# Fitting a minibinder to a bacterial HAD hydrolase

The surface in question belongs to a bacterial HAD-superfamily hydrolase (subfamily IA, variant 1). It combines a partly greasy, partly acidic patch with a neighbouring pocket. A 65-residue minibinder covers the patch with two helices and reaches the pocket with its C-terminal tail.

Target: MSDRTEASLAHIRGELDTGSVAGIIFDMDGTLVDSGLDFAAMRREMGLPDGVPLLETLENLSAAEAARCRAILLRHEEAGAERASVLPGVFQFLERLRGLGVRRAVFTRNSRSVAEATLTRCGLRFDLVVTRDDGPVKPDPWAIRHICEVWGVAPAQVAVIGDYRFDIEAGIRAGARTVFFTRGRSGENLPGADLAEFHLENFQETDRLMQTLGL

Starting binder: MMTIAEQIAWLRKELKRMRAKAQSADAPPGGGLTPAERARFRAYREELIALEYLAHDYGDDSPRF

Modelled complex:
Amino acid sequence: MSDRTEASLAHIRGELDTGSVAGIIFDMDGTLVDSGLDFAAMRREMGLPDGVPLLETLENLSAAEAARCRAILLRHEEAGAERASVLPGVFQFLERLRGLGVRRAVFTRNSRSVAEATLTRCGLRFDLVVTRDDGPVKPDPWAIRHICEVWGVAPAQVAVIGDYRFDIEAGIRAGARTVFFTRGRSGENLPGADLAEFHLENFQETDRLMQTLGL
Amino acid sequence: MMTIAEQIAWLRKELKRMRAKAQSADAPPGGGLTPAERARFRAYREELIALEYLAHDYGDDSPRF
């Protein structure tokens, strides 16, 4: 009786895996935490025009000028880590995922030292954190593929949650499910929001997201 | 003949409509899109990505670092 019943339940659960998520990969800044980073102030200090994409612009500078700008960037990131706070509902959502056995990881364009300091200050713990020091940064799919390899799952079994185009493009290129975190700005034109499969407004009300992810 | 800008606007509108259906209050577990509709969503998304790169039109131009 019990062996056959357990086999039947395992089969039913196996069928549900086609839409079920085994893990979620989170962006850090603007999704899990608010670091209060002032990108305009960074650009002014670097001598860069308003509105330019920072990391990509640094790639086009001379080695000496890129190094100067990276030092400014790191200093601002370190200050951001010192003041970072967790966004509403994040702790509750992460605990809900833990209780369901859903894996959790972070991917970020921050340095490893800043990412670790930020998460530590915020009381957030993840088994796997992938930073700009580990490999190609988003929107390259490398981080998502790497996390999936460590977890032993296909990208189609994970969801990526972020608040910017880089997160969603990385997810798309990896073949992951995509969630755009709007943070109450759903009436605004947000880069990447149109590409995502789901819009999450806040982490305090996640039942619809959980249902969509098969959880 | 639609311009690139008009095609981008149309795709953004269609993707928004499909996403609203997918996550509606009445959607069943796993979302409200059929497999065919999910495939169409992905196809439209790929087309939008290509057109946005061609036109350099990514929406709001307030980039992160």
């Amino acid at each position: 009786m019990s062996d056959r019943t357990e086999a039947s339940l395992a089969h039913i659960r196996g069928e549900l895996d086609t839409g079920s998520v085994a893990g979620i990969i989170f962006d850090m800044d603007g999704t899990l935490v608010d670091s209060g980073l002032d990108f305009a102030a960074m650009r002014r200090e670097m001598g860069l025009p308003d509105g330019v994409p920072l990391l990509e612009t640094l790639e086009n500078l001379s080695a000496a000028e890129a190094a100067r700008c990276r030092a400014i960037l790191l200093r601002h990131e370190e200050a951001g880590a010192e003041r970072a706070s967790v966004l509403p509902g994040v702790f509750q959502f992460l605990e809900r995922l833990r209780g369901l056995g859903v894996r959790r990881a972070v991917f970020t364009r921050n340095s490893r030292s800043v990412a670790e300091a930020t998460l530590t200050r915020c009381g957030l713990r993840f088994d796997l954190v992938v930073t700009r020091d580990d490999g190609p940064v988003k929107p390259d799919p490398w981080a998502i593929r790497h996390i999936c390899e460590v977890w032993g799952v296909a990208p189609a079994q994970v969801a990526v949650i972020g608040d910017y185009r880089f997160d969603i493009e990385a997810g798309i290129r990896a073949g992951a499910r995509t969630v755009f975190f709007t943070r109450g700005r759903s009436g605004e034109n947000l880069p990447g929001a149109d590409l995502a499969e789901f819009h999450l407004e806040n982490f305090q009300e996640t039942d619809r997201l959980m249902q969509t992810l098969g959880l | 003949m639609m311009t690139i800008a008009e095609q981008i606007a149309w795709l953004r509108k269609e993707l928004k409509r499909m996403r609203a259906k997918a996550q509606s209050a009445d959607a069943p577990p796993g979302g409200g899109l059929t497999p065919a509709e999910r495939a169409r969503f992905r196809a439209y998304r790929e087309e939008l990505i290509a057109l946005e790169y061609l036109a350099h039109d990514y929406g709001d131009d307030s980039p992160r670092f």

All structures and outcomes here come from computational prediction, not measurement. Each mutant is compared with the parent, the best design so far, which carries on unless beaten.

## Y58F

Problem: Does Y58F leave predicted binding unchanged?

Solution: No, predicted binding goes up, and this mutant becomes the parent. The tail's ring rests against target R165 with or without its hydroxyl. Shedding a polar group with no target partner may help, though the contacts show no clear cause.

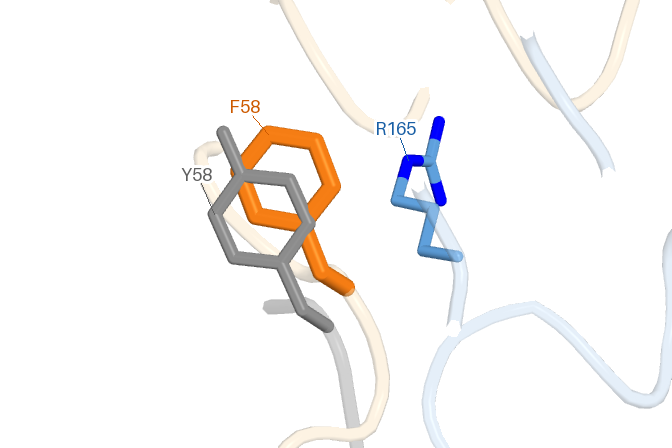
Y58F beside target R165, with the old side chain gray, the new one orange and target residues blue. Here and below, any dashes link polar atoms that lie close in one sampled model; a bond that most other predictions lack is treated as absent in the text.

## R45L+Y53W+F58I

Problem: Would R45L+Y53W+F58I help or hurt the interaction?

Solution: Hurt, and badly, the model predicts. On helix 2, leucine keeps R45's contact with target I172 but loses its salt bridge to target E197. W53 gives up the hydrogen bond to target E169, and I58 only grazes target R165. Any of these could be responsible.

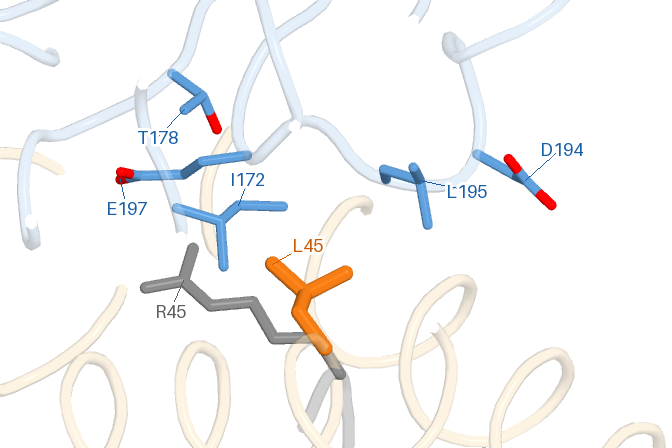
R45L with target I172, T178, D194, L195 and E197.

## A22D+E52Q+D60P

Problem: Is A22D+E52Q+D60P an upgrade?

Solution: No, more of a predicted sidegrade. Q52 trades a salt bridge with target R165 for hydrogen bonds to target R165 and D194, perhaps an even exchange. P60 lets go of target Y164 and P191, while position 22 stays peripheral.

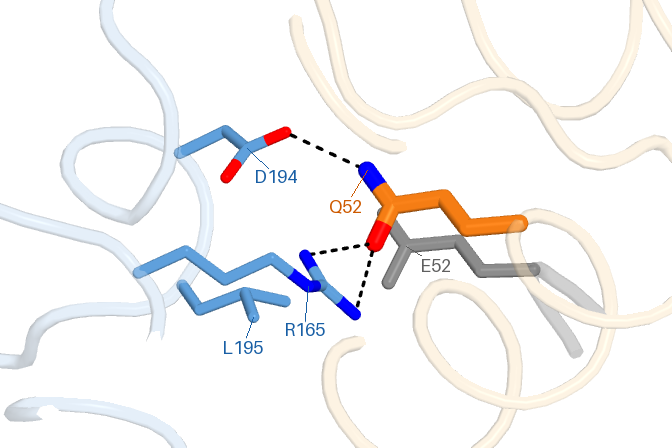
E52Q with target R165, D194 and L195.

## R38E

Problem: Does R38E compromise recognition of the target?

Solution: No, modelled recognition is unaffected. R38 on helix 2 leans against target T18, whereas glutamate finds no lasting partner. That contact seems dispensable.

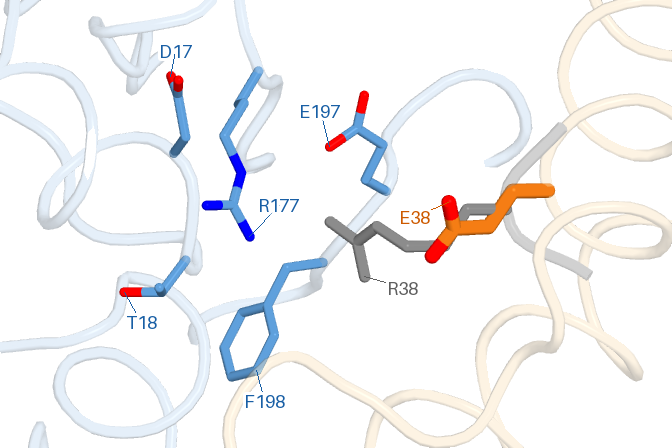
R38E near target D17, T18, R177 and E197.

## R19K+R45F+R64I

Problem: What happens to computed affinity with R19K+R45F+R64I?

Solution: Predicted affinity falls steeply, and the binder can no longer be placed reliably. In the parent, R19 on helix 1 hydrogen-bonds to target H199 and the backbone of target D194 and A196. R45 and R64 pair with target E197 and D163, respectively. With these arginines replaced together, the blame cannot be divided.

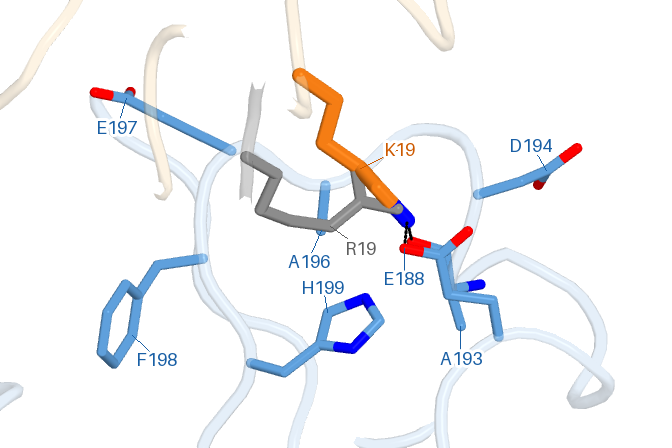
R19K near target D194, A196, E197 and H199.

## R45K

Problem: Is R45K predicted to bind less well than the parent?

Solution: Yes, weaker binding is predicted. Lysine lies against target I172 and L195 but misses the salt bridge to target E197. Positive charge alone is evidently insufficient, and arginine's broad hydrogen-bonding tip may suit the site better.

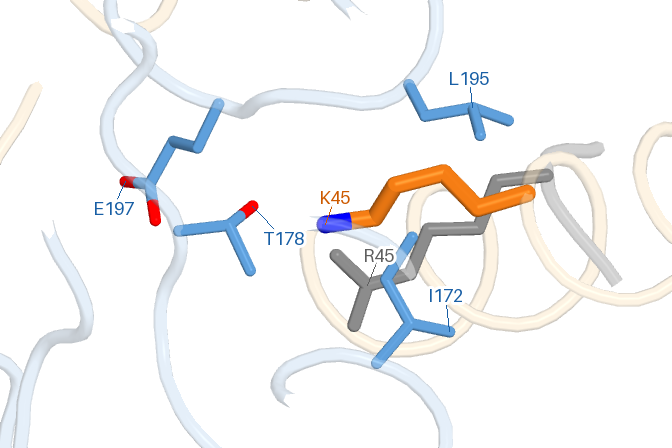
R45K with target I172, T178, L195 and E197.

## D61N

Problem: Does D61N leave modelled binding unchanged?

Solution: Yes, essentially unchanged in the prediction. N61 gains contact with target L190 and P191, but its tail neighbour D60 releases target Y164 and P191. Gains and losses may cancel.

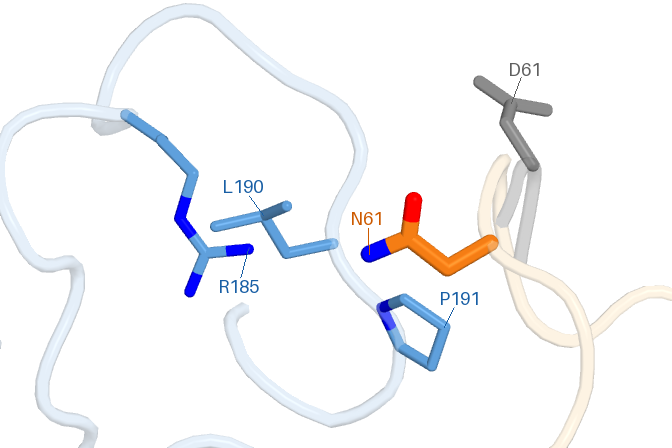
D61N near target R185, L190 and P191, with the old binder laid onto the new pose.

## K13A+R42L+S62L

Problem: Would K13A+R42L+S62L help or hurt the interaction?

Solution: Help, according to the prediction, so all three replacements carry forward. In the tail, L62 reaches target G51, where serine had no stable partner. L42 abandons a salt bridge to target D17, and position 13 stays out of contact. The added greasy contact may contribute, but is not tested alone. R45 also switches from target E197 to the backbone of target L195, so its salt bridge appears optional.

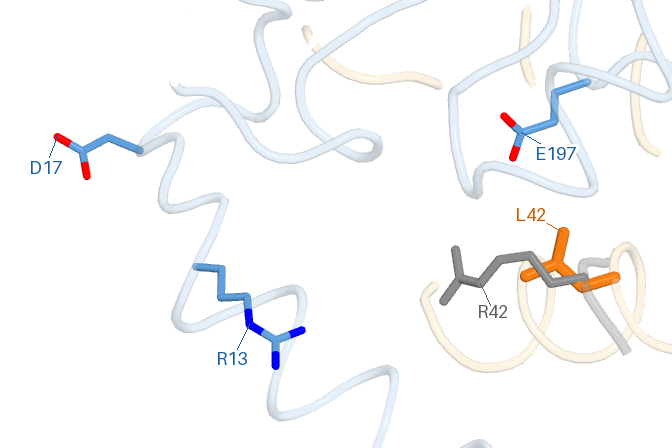
R42L near target R13, D17 and E197.

## R45Q+P63L+F65R

Problem: Is R45Q+P63L+F65R an upgrade?

Solution: No, it is modelled as a sidegrade. Q45 keeps the hydrogen bond to target L195's backbone and adds one to target T178. L63 loses proline's fit against target P53 and F166, while R65 keeps target F39 but leaves the pocket's leucines. A gain on the helix could be masking losses in the tail.

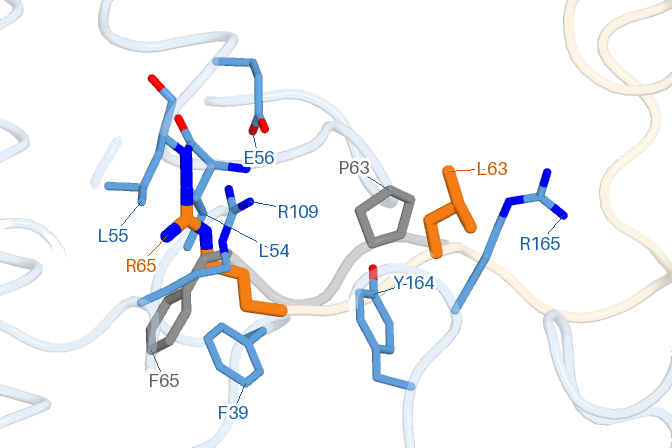
F65R and P63L near target F39, L54, L55, R109 and Y164.

## R12P+R19K+F41M

Problem: Does R12P+R19K+F41M compromise recognition?

Solution: Yes, predicted recognition is severely compromised. P12 forfeits the salt bridge to target D194 and may distort helix 1. K19 keeps some of arginine's hydrogen bonds but also loses target D194. M41 merely brushes target A196 and E197, which the aromatic ring covered. All three loosen the grip on the same stretch.

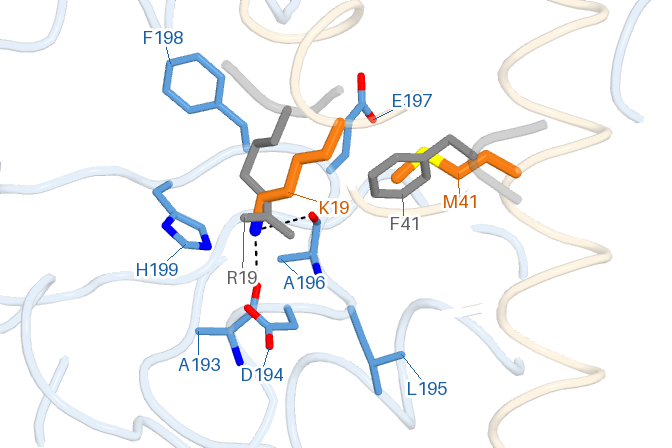
R19K and F41M along target A193 to H199.

## A55S

Problem: What happens to predicted affinity when A55S is introduced?

Solution: Computed affinity holds steady. Neither side chain at this helix 2 position engages the target, so the hydroxyl has little to offer.

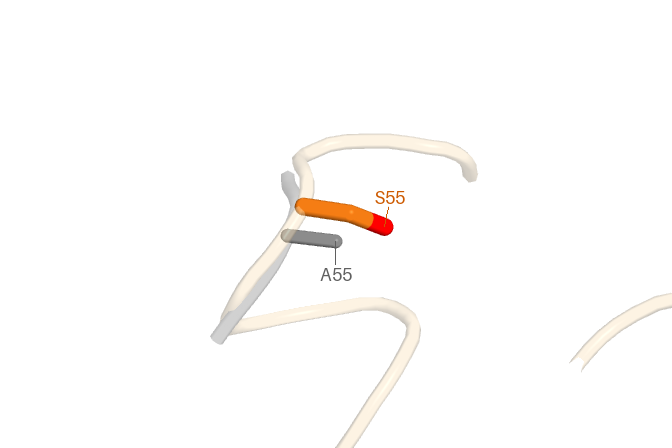
A55S, with no target residue close enough to draw.

## E52Q+L62S+P63E

Problem: Is weaker binding predicted for E52Q+L62S+P63E?

Solution: No, comparable binding is predicted. Q52 swaps the salt bridge with target R165 for a hydrogen bond to target D194. S62 drops target G51 but bonds to target R43 through its own backbone, and E63 loses proline's packing. The tail seems adaptable, and L62 looks nonessential.

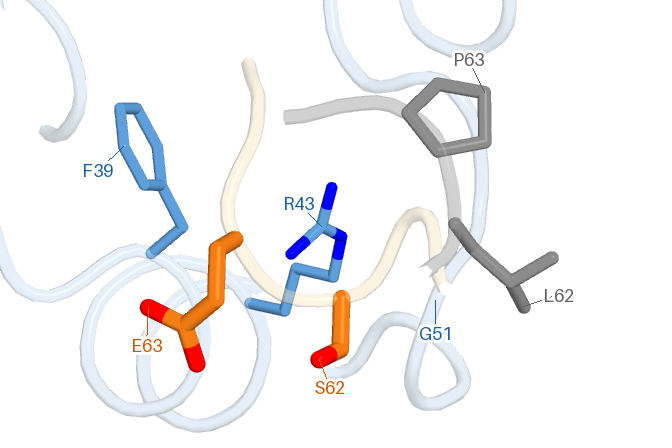
P63E and L62S near target F39, R43 and G51, with the old binder laid onto the new pose.

## R45Q+E46L+E52R

Problem: Does R45Q+E46L+E52R leave computed binding unchanged?

Solution: No, predicted binding goes up, making this the new parent. Q45 again hydrogen-bonds to target T178 and the L195 backbone. L46 settles against target I172, where glutamate made no lasting contact. R52 turns from target R165 to form a salt bridge with target D194 and a hydrogen bond to target P191's backbone. Each suits its surroundings, though none can claim the gain alone.

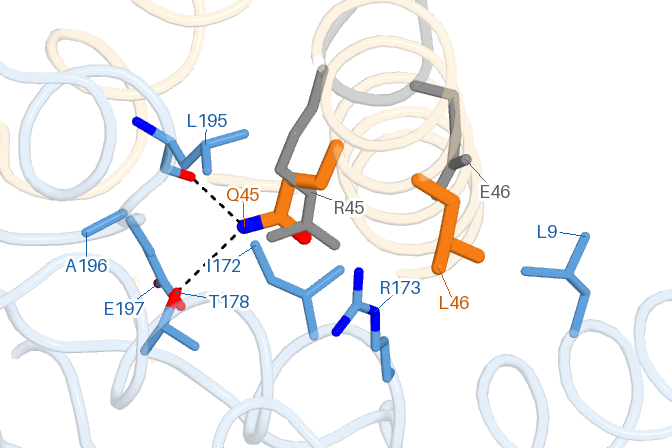
R45Q and E46L near target I172, T178, L195 and E197.

## A39K

Problem: Would A39K help or hurt the interaction?

Solution: Neither, really, in the model. Like alanine, lysine at this helix 2 position stays clear of the target, so its charge goes unused.

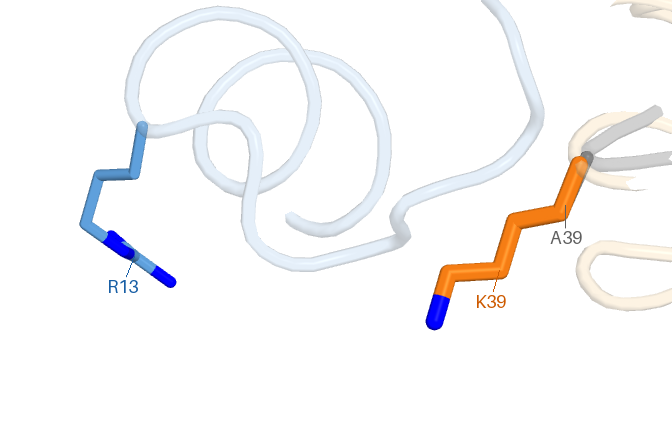
A39K near target R13.

## L46W+I49M+F65Q

Problem: Is L46W+I49M+F65Q an upgrade?

Solution: No, a predicted downgrade. W46 and M49 both reach target R173, but position 49 loses target L195. Q65 hydrogen-bonds to target E77 and N110 while giving up target L37 and L73. Since F65R was tolerated in another combination, crowding on helix 2 is a plausible, unproven cause.

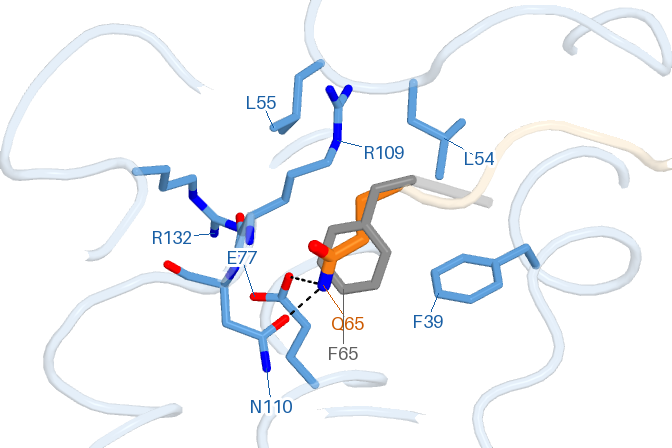
F65Q among target F39, L54, E77, R109 and N110.

## A39F+R64G+F65Y

Problem: Does A39F+R64G+F65Y compromise recognition?

Solution: No, predicted recognition is unaffected. Binder position 39 remains out of contact. G64 loses arginine's salt bridge to target D163, but also its possibly repulsive approach to target R185. Y65 keeps most of the ring's packing and adds hydrogen bonds to target E77 and N110, which may compensate.

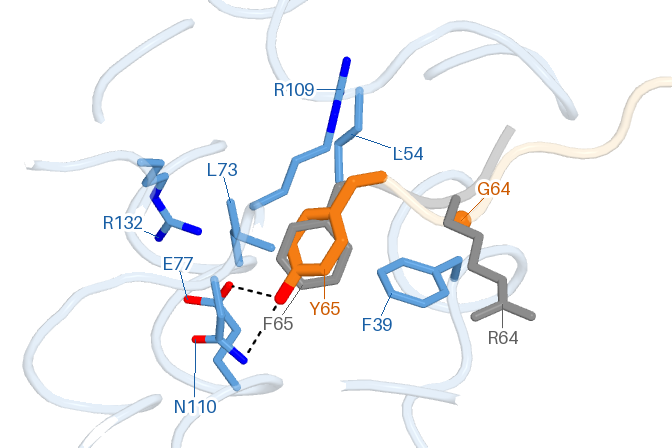
F65Y and R64G near target F39, L73, E77, R109 and N110.

## The final design

The best design is the R45Q+E46L+E52R mutant, which also carries Y58F and K13A+R42L+S62L. Its interface is confidently modelled, and it is predicted to bind far better than the starting binder.

Final binder: MMTIAEQIAWLRAELKRMRAKAQSADAPPGGGLTPAERARFLAYQLELIALRYLAHDFGDDLPRF

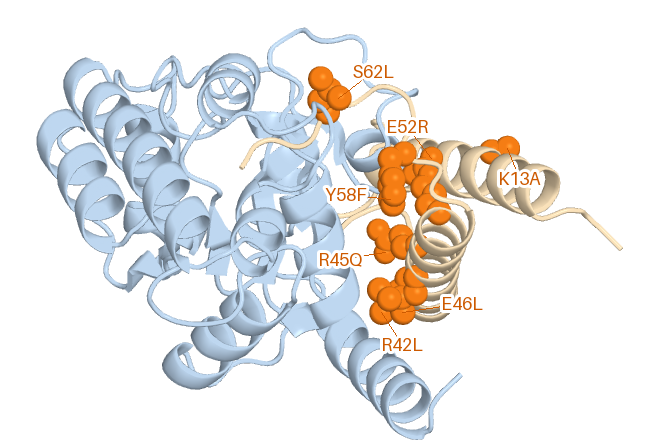
The final complex, with the target pale blue, the binder pale orange and side chains that differ from the start as orange spheres.

## What this target wants

The predictions favor a firm hold on target D194 to H199, supplied by binder R12, R19 and the ring of F41, with R52 also pairing with target D194. Around target I172 and L195, they favor medium-sized aliphatic side chains at binder positions 42, 46, 48 and 49. Position 45 does best with a broad hydrogen-bonding tip, glutamine or arginine. Y53 meets target E169, and phenylalanine beats tyrosine at position 58.

The tail's end is more forgiving. An aromatic residue at binder position 65 fills the pocket, though alternatives at 60 to 65 are often tolerated. Positions 39 and 55 offer little.

The clearest replacement to avoid is R45K. Proline in helix 1, R19K, greasy residues at 45 and the larger W46 and M49 also look risky, although each appears only in combinations predicted to bind less well.